Q: The target is pyridoxamine 5'-phosphate oxidase from Streptomyces: MSHAGHQSSQSSVPAAAPTSSASAPAHGLAATGPRRTVELTGAQALSLLGGVSLGRIVFTQRALPAVRPVNHLLDLGQIVIRTHQDSDLFAQARHHGDRGVVVAYQADDIDPLTHLGWSVVATGYCRPVTDPDALMRYQQLIRPWSDRVTDGAVRIRPHLVTGIRLTV

The starting binder is: MDPNLVLIRIPTDKKKAKELLEKAVKQFKEYGVDNYVQFYDPLGGTYVILYERVDPDTVIDLS

The predicted pose of the binder on its target:
């Protein structure tokens, strides 16, 4: 009798239904065992990444990993983010020749209460967006992460996309 | 598939992983590898390095 007839139509409204707090443990079924990890295919993982707009780019800055939260979109199989043209990331993307700089990009959608959901990492070359019309379009489509100026953009061509799903 | 990219997975023993990561970066400097990324991959519990090879005959040795 877990529903505890809390606001059952007793009509008296003793709002302080301690029963509501008592019913919260019923959702602890996720704690009956460890979450299951299921490997995603690259196609599944990339599709999930394209369905969200917040992620983290990982790149090397003076031989150390740097991580930056950003907003993205997926366009023709490539991950697009806005950058400042004076940023180290943009400079690296310009200076590593036609192939670009090697980066990783992570996105997820994990429920903060159950910790179920998925996590995806894409790795590959990162190149500047040089077409002015494409740049203008991306600046309209991608919400800036912060109030800092982001007057450039880069594209990440996925080389490898991996991911996991966390289920019950 | 890009033939110029090489992926290395490093075991999760924290002390060994740090040693191997430092060894990899030292060899990157030695061989002129300057285009790489490293991160922790919770799938399989490994550190990952993805790097662009400079010379097809160069082998990064982490043994």
């Amino acid at each position: 009798m877990s529903h505890a007839g809390h606001q059952s139509s007793q009509s008296s409204v003793p709002a302080a239904a301690p029963t509501s707090s008592a019913s919260a443990p019923a959702h602890g079924l996720a704690a009956t065992g460890p979450r299951r990890t299921v490997e995603l295919t690259g196609a599944q993982a990339l599709s999930l990444l394209g369905g969200v707009s917040l992620g983290r780019i990982v790149f090397t800055q003076r031989a150390l990993p740097a991580v930056r939260p950003v907003n993205h979109l997926l366009d023709l199989g490539q991950i697009v983010i806005r950058t400042h043209q004076d940023s180290d990331l943009f400079a690296q993307a310009r200076h590593h020749g036609d192939r670009g700089v090697v980066v990783a990009y992570q996105a997820d959608d994990i429920d903060p209460l159950t910790h179920l959901g998925w996590s995806v990492v894409a790795t590959g070359y990162c190149r500047p967006v040089t077409d002015p019309d494409a740049l203008m379009r991306y600046q309209q489509l991608i919400r800036p992460w912060s109030d800092r100026v982001t007057d450039g953009a880069v594209r990440i061509r996925p080389h490898l996309v991996t991911g996991i799903r966390l289920t019950v | 598939m890009d033939p110029n990219l090489v992926l290395i997975r490093i075991p999760t023993d924290k002390k060994k992983a740090k040693e191997l990561l430092e060894k990899a970066v030292k060899q990157f400097k030695e061989y002129g590898v300057d285009n790489y990324v490293q991160f922790y991959d919770p799938l399989g519990g490994t550190y990952v390095i993805l790097y662009e090879r400079v010379d097809p005959d160069t082998v990064i040795d982490l043994s």

A: Every structure and binding outcome here comes from a model, not a measurement.

Q: The first step combines binder substitutions M1Q, V37M and Q38L. Is predicted binding increased, decreased or unchanged?

A: Decreased, with no reliable placement of the binder. Originally, M1 touches target H159, while strand residues V37 and Q38 meet target V58, V102, V103 and P65. Methionine may crowd the valines, but no substitution is isolated.

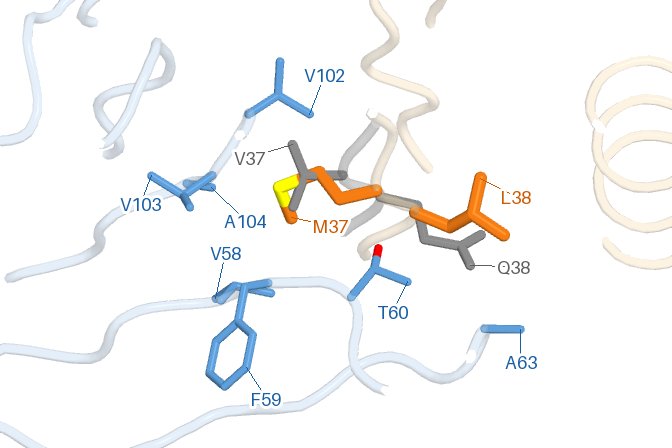
V37M and Q38L near target V58, V102 and V103, with old side chains gray, new ones orange and target residues blue. Only one of the repeated predictions is pictured each time, with dashes for its possible hydrogen bonds; the description keeps to bonds found in a majority of the models.

Q: Do L21Y, V33I and L43K give the target a stronger predicted partner?

A: Yes, far stronger. Helix residue Y21 hydrogen-bonds to the target's A63 backbone, which leucine's side chain cannot do. Loop residue K43 keeps contact with target E39, plausibly suiting its negative charge, and trades target I164 for T162. I33, like valine, makes no steady contact. Binder V37, D41 and P42 gain contacts with target F59, T162 and V121, respectively. Credit cannot be divided, and all three substitutions enter the parent sequence, the best design so far.

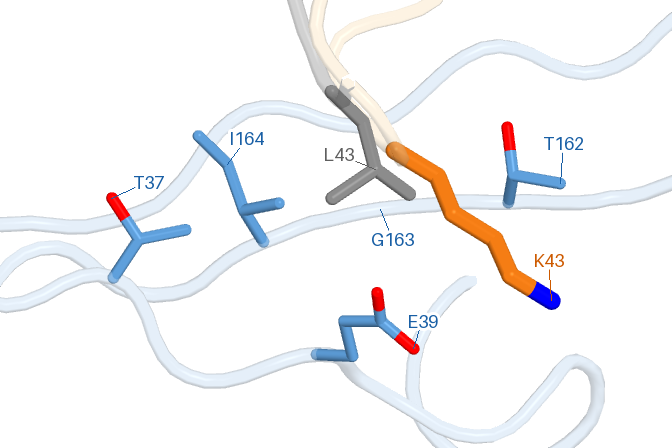
L43K near target E39, T162 and I164.

Q: Judge N4D, N35D and E52F together: does modelled binding drop?

A: Yes, sharply, and no dependable pose emerges. In the parent sequence, N4 only grazes the target, but N35 hydrogen-bonds to the target's backbone at G100 and V102. E52 forms a salt bridge with target R99 and a hydrogen bond with target Y125. Aspartate lacks asparagine's donor group and phenylalanine lacks charge, so either could hurt.

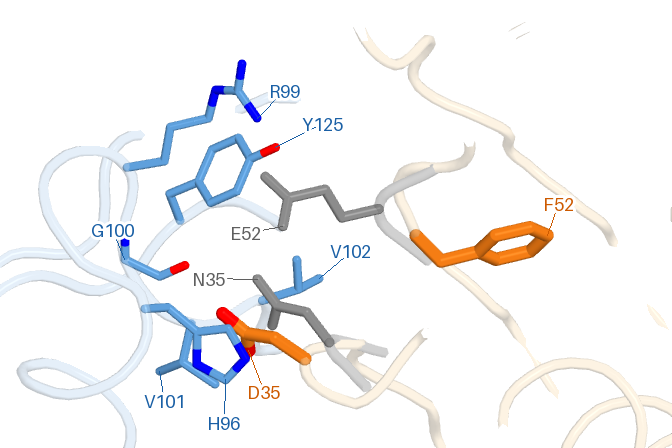
N35D and E52F laid onto the earlier pose, near target R99, G100, V102 and Y125.

Q: Is predicted binding preserved with E52L alone?

A: No, it is greatly reduced, and the pose becomes uncertain. Leucine can neither pair with target R99 nor hydrogen-bond to target Y125, suggesting that this strand position needs its carboxylate.

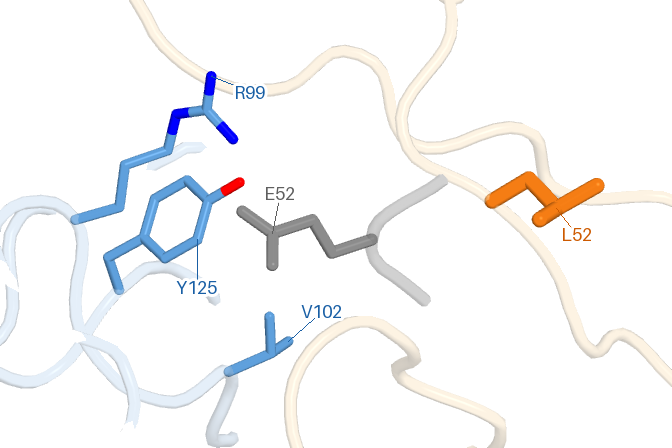
E52L laid onto the earlier pose, near target R99, V102 and Y125.

Q: Which direction does predicted affinity move with F39I?

A: Downward. On the binder's second strand, F39 covers target A104, V121 and T123; isoleucine misses T123, probably for lack of reach. Binder Y21 and V37 also lose contacts with target A63 and F59, and new contacts from binder D2, L7 and L50 do not compensate.

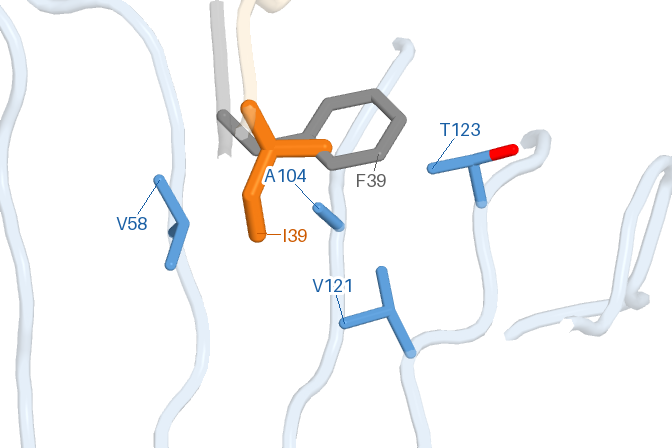
F39I near target A104, V121 and T123.

Q: How does D2N affect modelled recognition of the target?

A: It looks essentially the same. Near the binder's N-terminus, D2 brushes target Y125 and H159, while asparagine hydrogen-bonds to Y125. A bond from a potentially mobile end may be worth little. The parent sequence keeps D2.

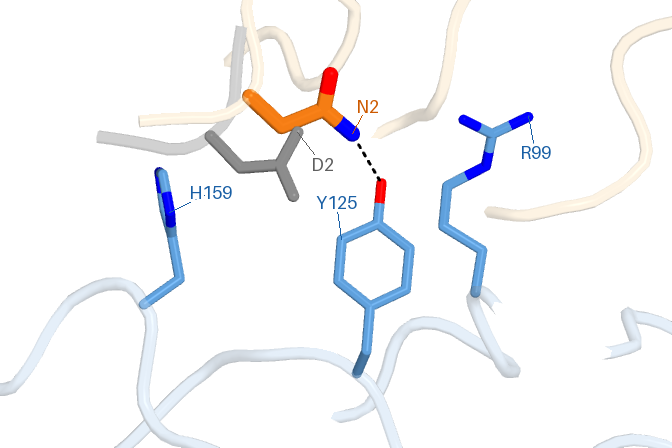
D2N near target Y125 and H159.

Q: How would you classify predicted binding with M1L, Y36T and E52V?

A: Greatly decreased, with no trustworthy pose. In the parent sequence, M1 skims target H159, and Y36 rests against target T60 and makes a backbone hydrogen bond with it. Losing E52's pairing with target R99 could suffice to explain the result, leaving the other substitutions unjudged.

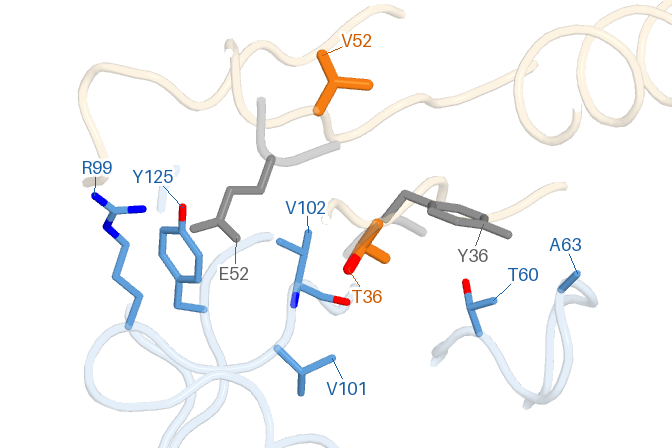
E52V and Y36T laid onto the earlier pose, near target T60, R99 and Y125.

Q: Does D41T make a stronger partner in the model?

A: No, a much weaker one. At the end of the second strand, D41 hydrogen-bonds to target T162. Threonine holds no steady contact, and binder K43 loses T162 too. Aspartate's carboxylate may anchor the adjoining loop in a way a hydroxyl cannot.

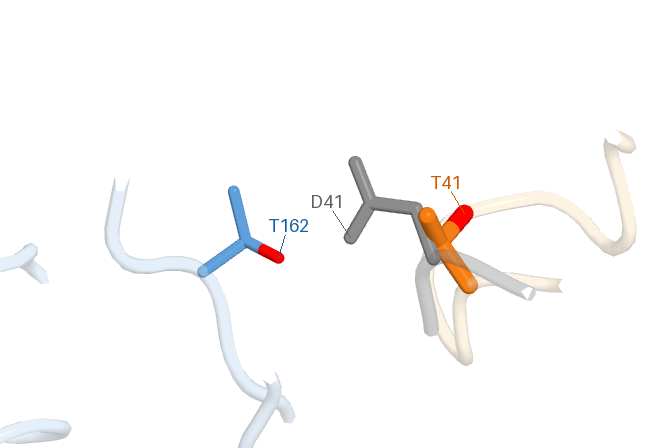
D41T beside target T162.

Q: With L5G, V25W and E52Q, does predicted binding drop?

A: Yes, steeply, leaving the pose unresolved. Glycine removes L5's side chain from target Y125 and H159, tryptophan adds bulk where helix residue V25 grazes target A63, and glutamine removes the charge facing target R99. Any could contribute.

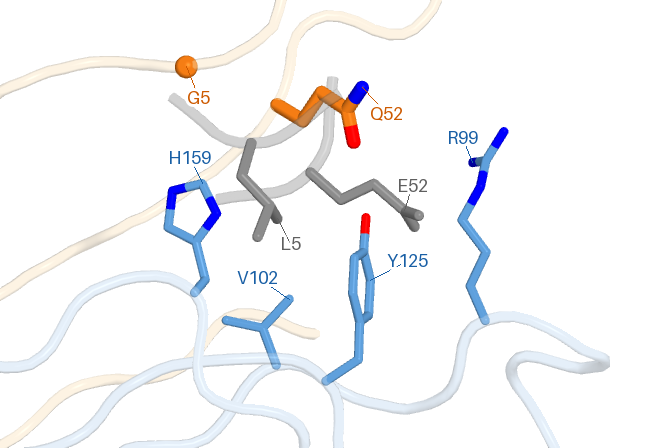
E52Q and L5G laid onto the earlier pose, near target R99, Y125 and H159.

Q: Is modelled binding preserved with Y21Q, P42L and L50N?

A: No, it is much reduced, with no convincing placement. In the parent sequence, Y21 bonds to target A63, P42 sits against target V121 and I164, and L50 against target V102. Losing an aromatic ring, a loop-stiffening proline and a hydrophobic side chain together obscures the cause.

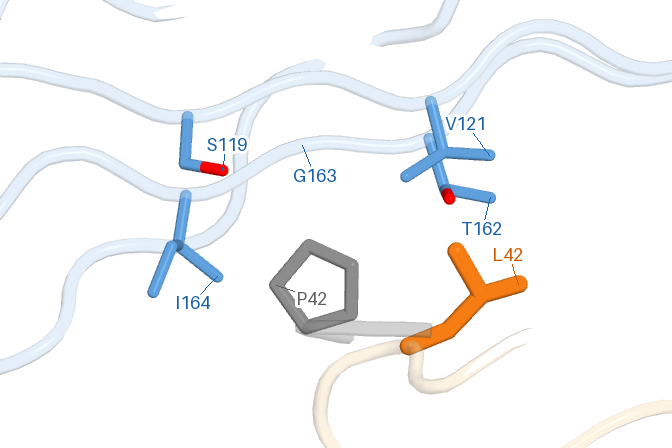
P42L laid onto the earlier pose, near target V121 and I164.

Q: Where does predicted affinity go with V37Y, F39L and E52Q?

A: Far downward, and the binder finds no settled position. Tyrosine may be too large where V37 nestles among target V58, F59, V102 and V103. However, F39's ring and E52's charge vanish too, so crowding is only one candidate.

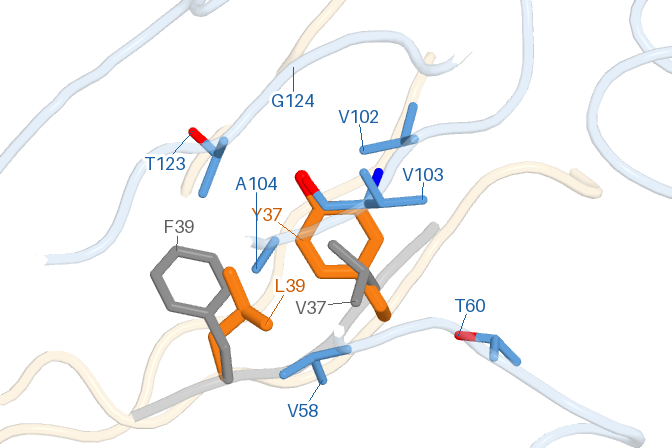
V37Y and F39L laid onto the earlier pose, near target V58, V102, A104 and T123.

Q: What do F39L, D41N and L50P do to modelled recognition?

A: It suffers badly, and the pose is unreliable. Leucine may cover target T123 less well than F39, asparagine neutralises the side chain bonded to target T162, and proline could distort the binder strand facing target V102. Their effects cannot be separated.

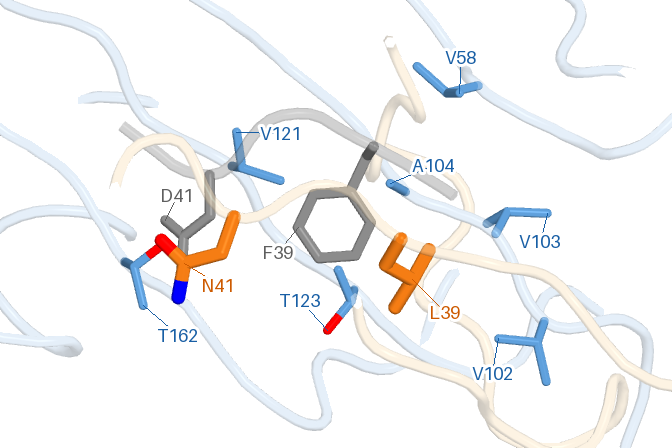
F39L and D41N laid onto the earlier pose, near target V121, T123 and T162.

Q: Do N4D, Y21W and Y36A increase predicted binding, decrease it or leave it unchanged?

A: They leave it about unchanged. D4 turns a glancing contact into a salt bridge with target R99, W21 retains the hydrogen bond to target A63, and binder P42 gains target S119. A36 loses tyrosine's packing on target T60 but keeps the backbone bond, which needs no side chain. Gains and losses may cancel; none of these substitutions carries forward.

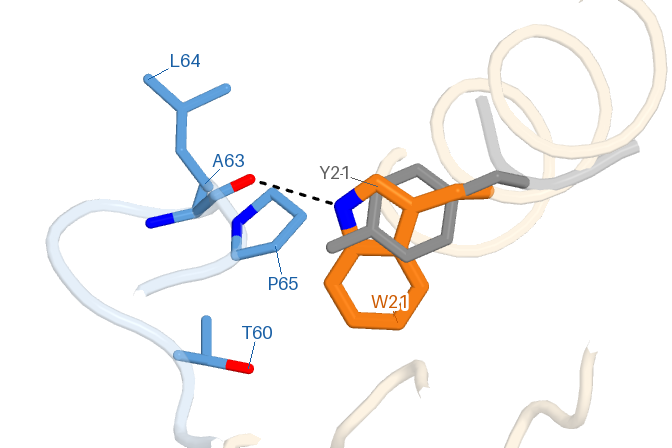
Y21W near target A63 and P65.

Q: Is the Q38F variant expected to be a stronger partner?

A: Yes, stronger. In the parent sequence, Q38 only brushes target V58. Phenylalanine lies against target P65, and binder Y21 now does too, although binder V37 loses target F59. Aromatic rings stack well on proline, which plausibly explains the gain. F38 joins the parent sequence.

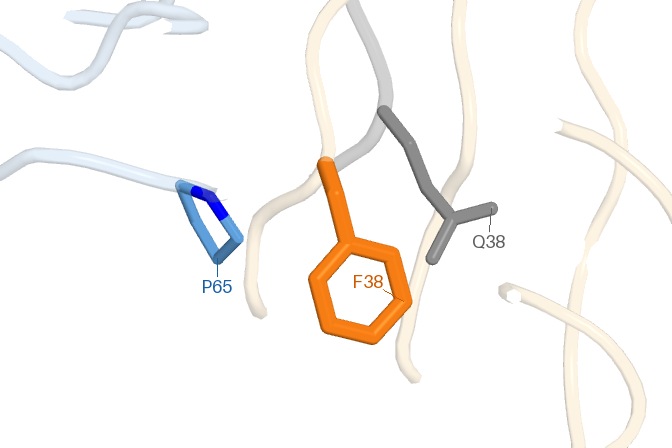
Q38F beside target P65.

Q: Judge Y36I: does computed binding drop?

A: Yes, heavily. The backbone bond to target T60 survives, but side-chain packing there goes, as does binder Y21's contact with target P65. Alanine was tolerated alongside other substitutions, so the missing ring is an incomplete explanation. Branching near the backbone, shared with the earlier threonine, may fit poorly.

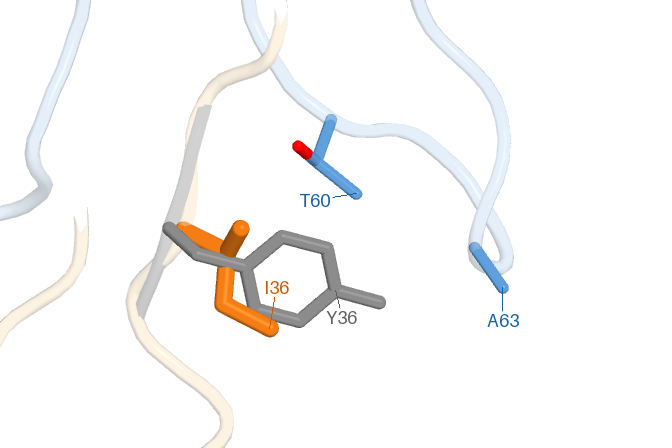
Y36I near target T60 and A63.

Q: Does predicted binding survive M1N, N35F and V37L?

A: No, it is severely reduced, with no credible pose. In the parent sequence, M1 touches target H159. Phenylalanine cannot reproduce N35's side-chain hydrogen bonding to the target's backbone, and leucine may crowd target V58, V102 and V103. The blame remains unassigned.

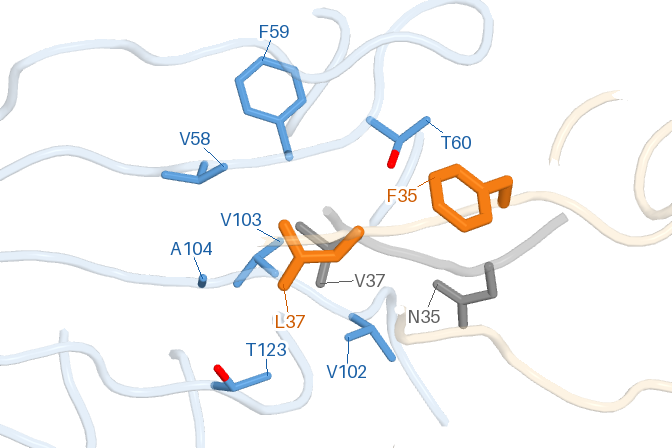
V37L and N35F laid onto the earlier pose, near target V58, V102 and V103.

Q: Which way does L5A move predicted affinity?

A: Downward. From the first strand, L5 packs against target Y125 and H159, which alanine hardly reaches. Binder D2 gains a hydrogen bond to target Y125 and binder V37 regains target F59, but these apparently cannot replace leucine's hydrophobic cover. L5 stays.

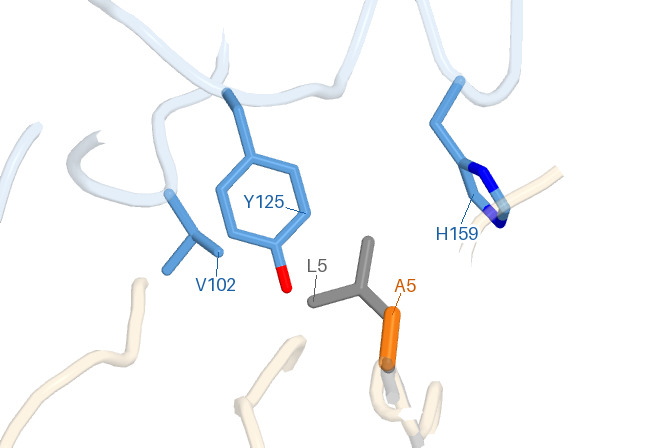
L5A near target Y125 and H159.

Q: Which design is best overall?

A: The one carrying L21Y, V33I, Q38F and L43K, predicted to bind far better than the start, with a confidently modelled interface: MDPNLVLIRIPTDKKKAKELYEKAVKQFKEYGIDNYVFFYDPKGGTYVILYERVDPDTVIDLS

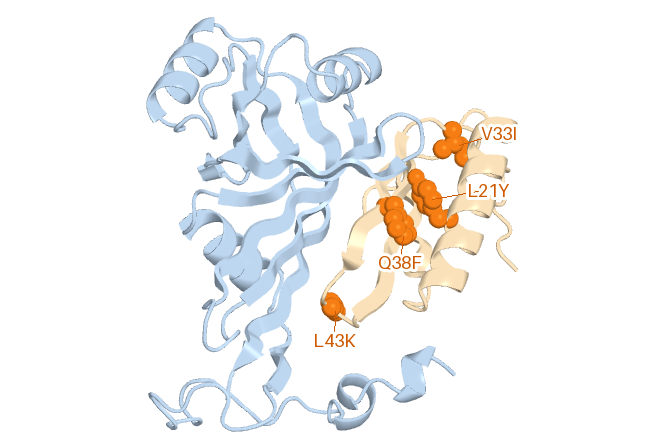
The final complex, with the target pale blue, the binder pale orange and side chains that differ from the start as orange spheres.

Q: What does this target want from a binder?

A: The predictions favor a binder strand with N35 bonded to the target's backbone, Y36 against target T60, compact V37 among the target's valines, and aromatic rings at 38 and 39 for target P65 and the A104, V121 and T123 patch. Around it, they favor binder E52 for target R99 and Y125, D41 for target T162, and L5 for target Y125 and H159. A hydrogen-bonding aromatic at binder position 21 and lysine at 43 also appear suitable, though neither is tested alone, and nor are N35 and V37.

They disfavor removing the carboxylates at binder positions 41 and 52, shrinking 5 or 39, and placing isoleucine at 36. Extra polar contacts near the binder's N-terminus bring no clear predicted benefit.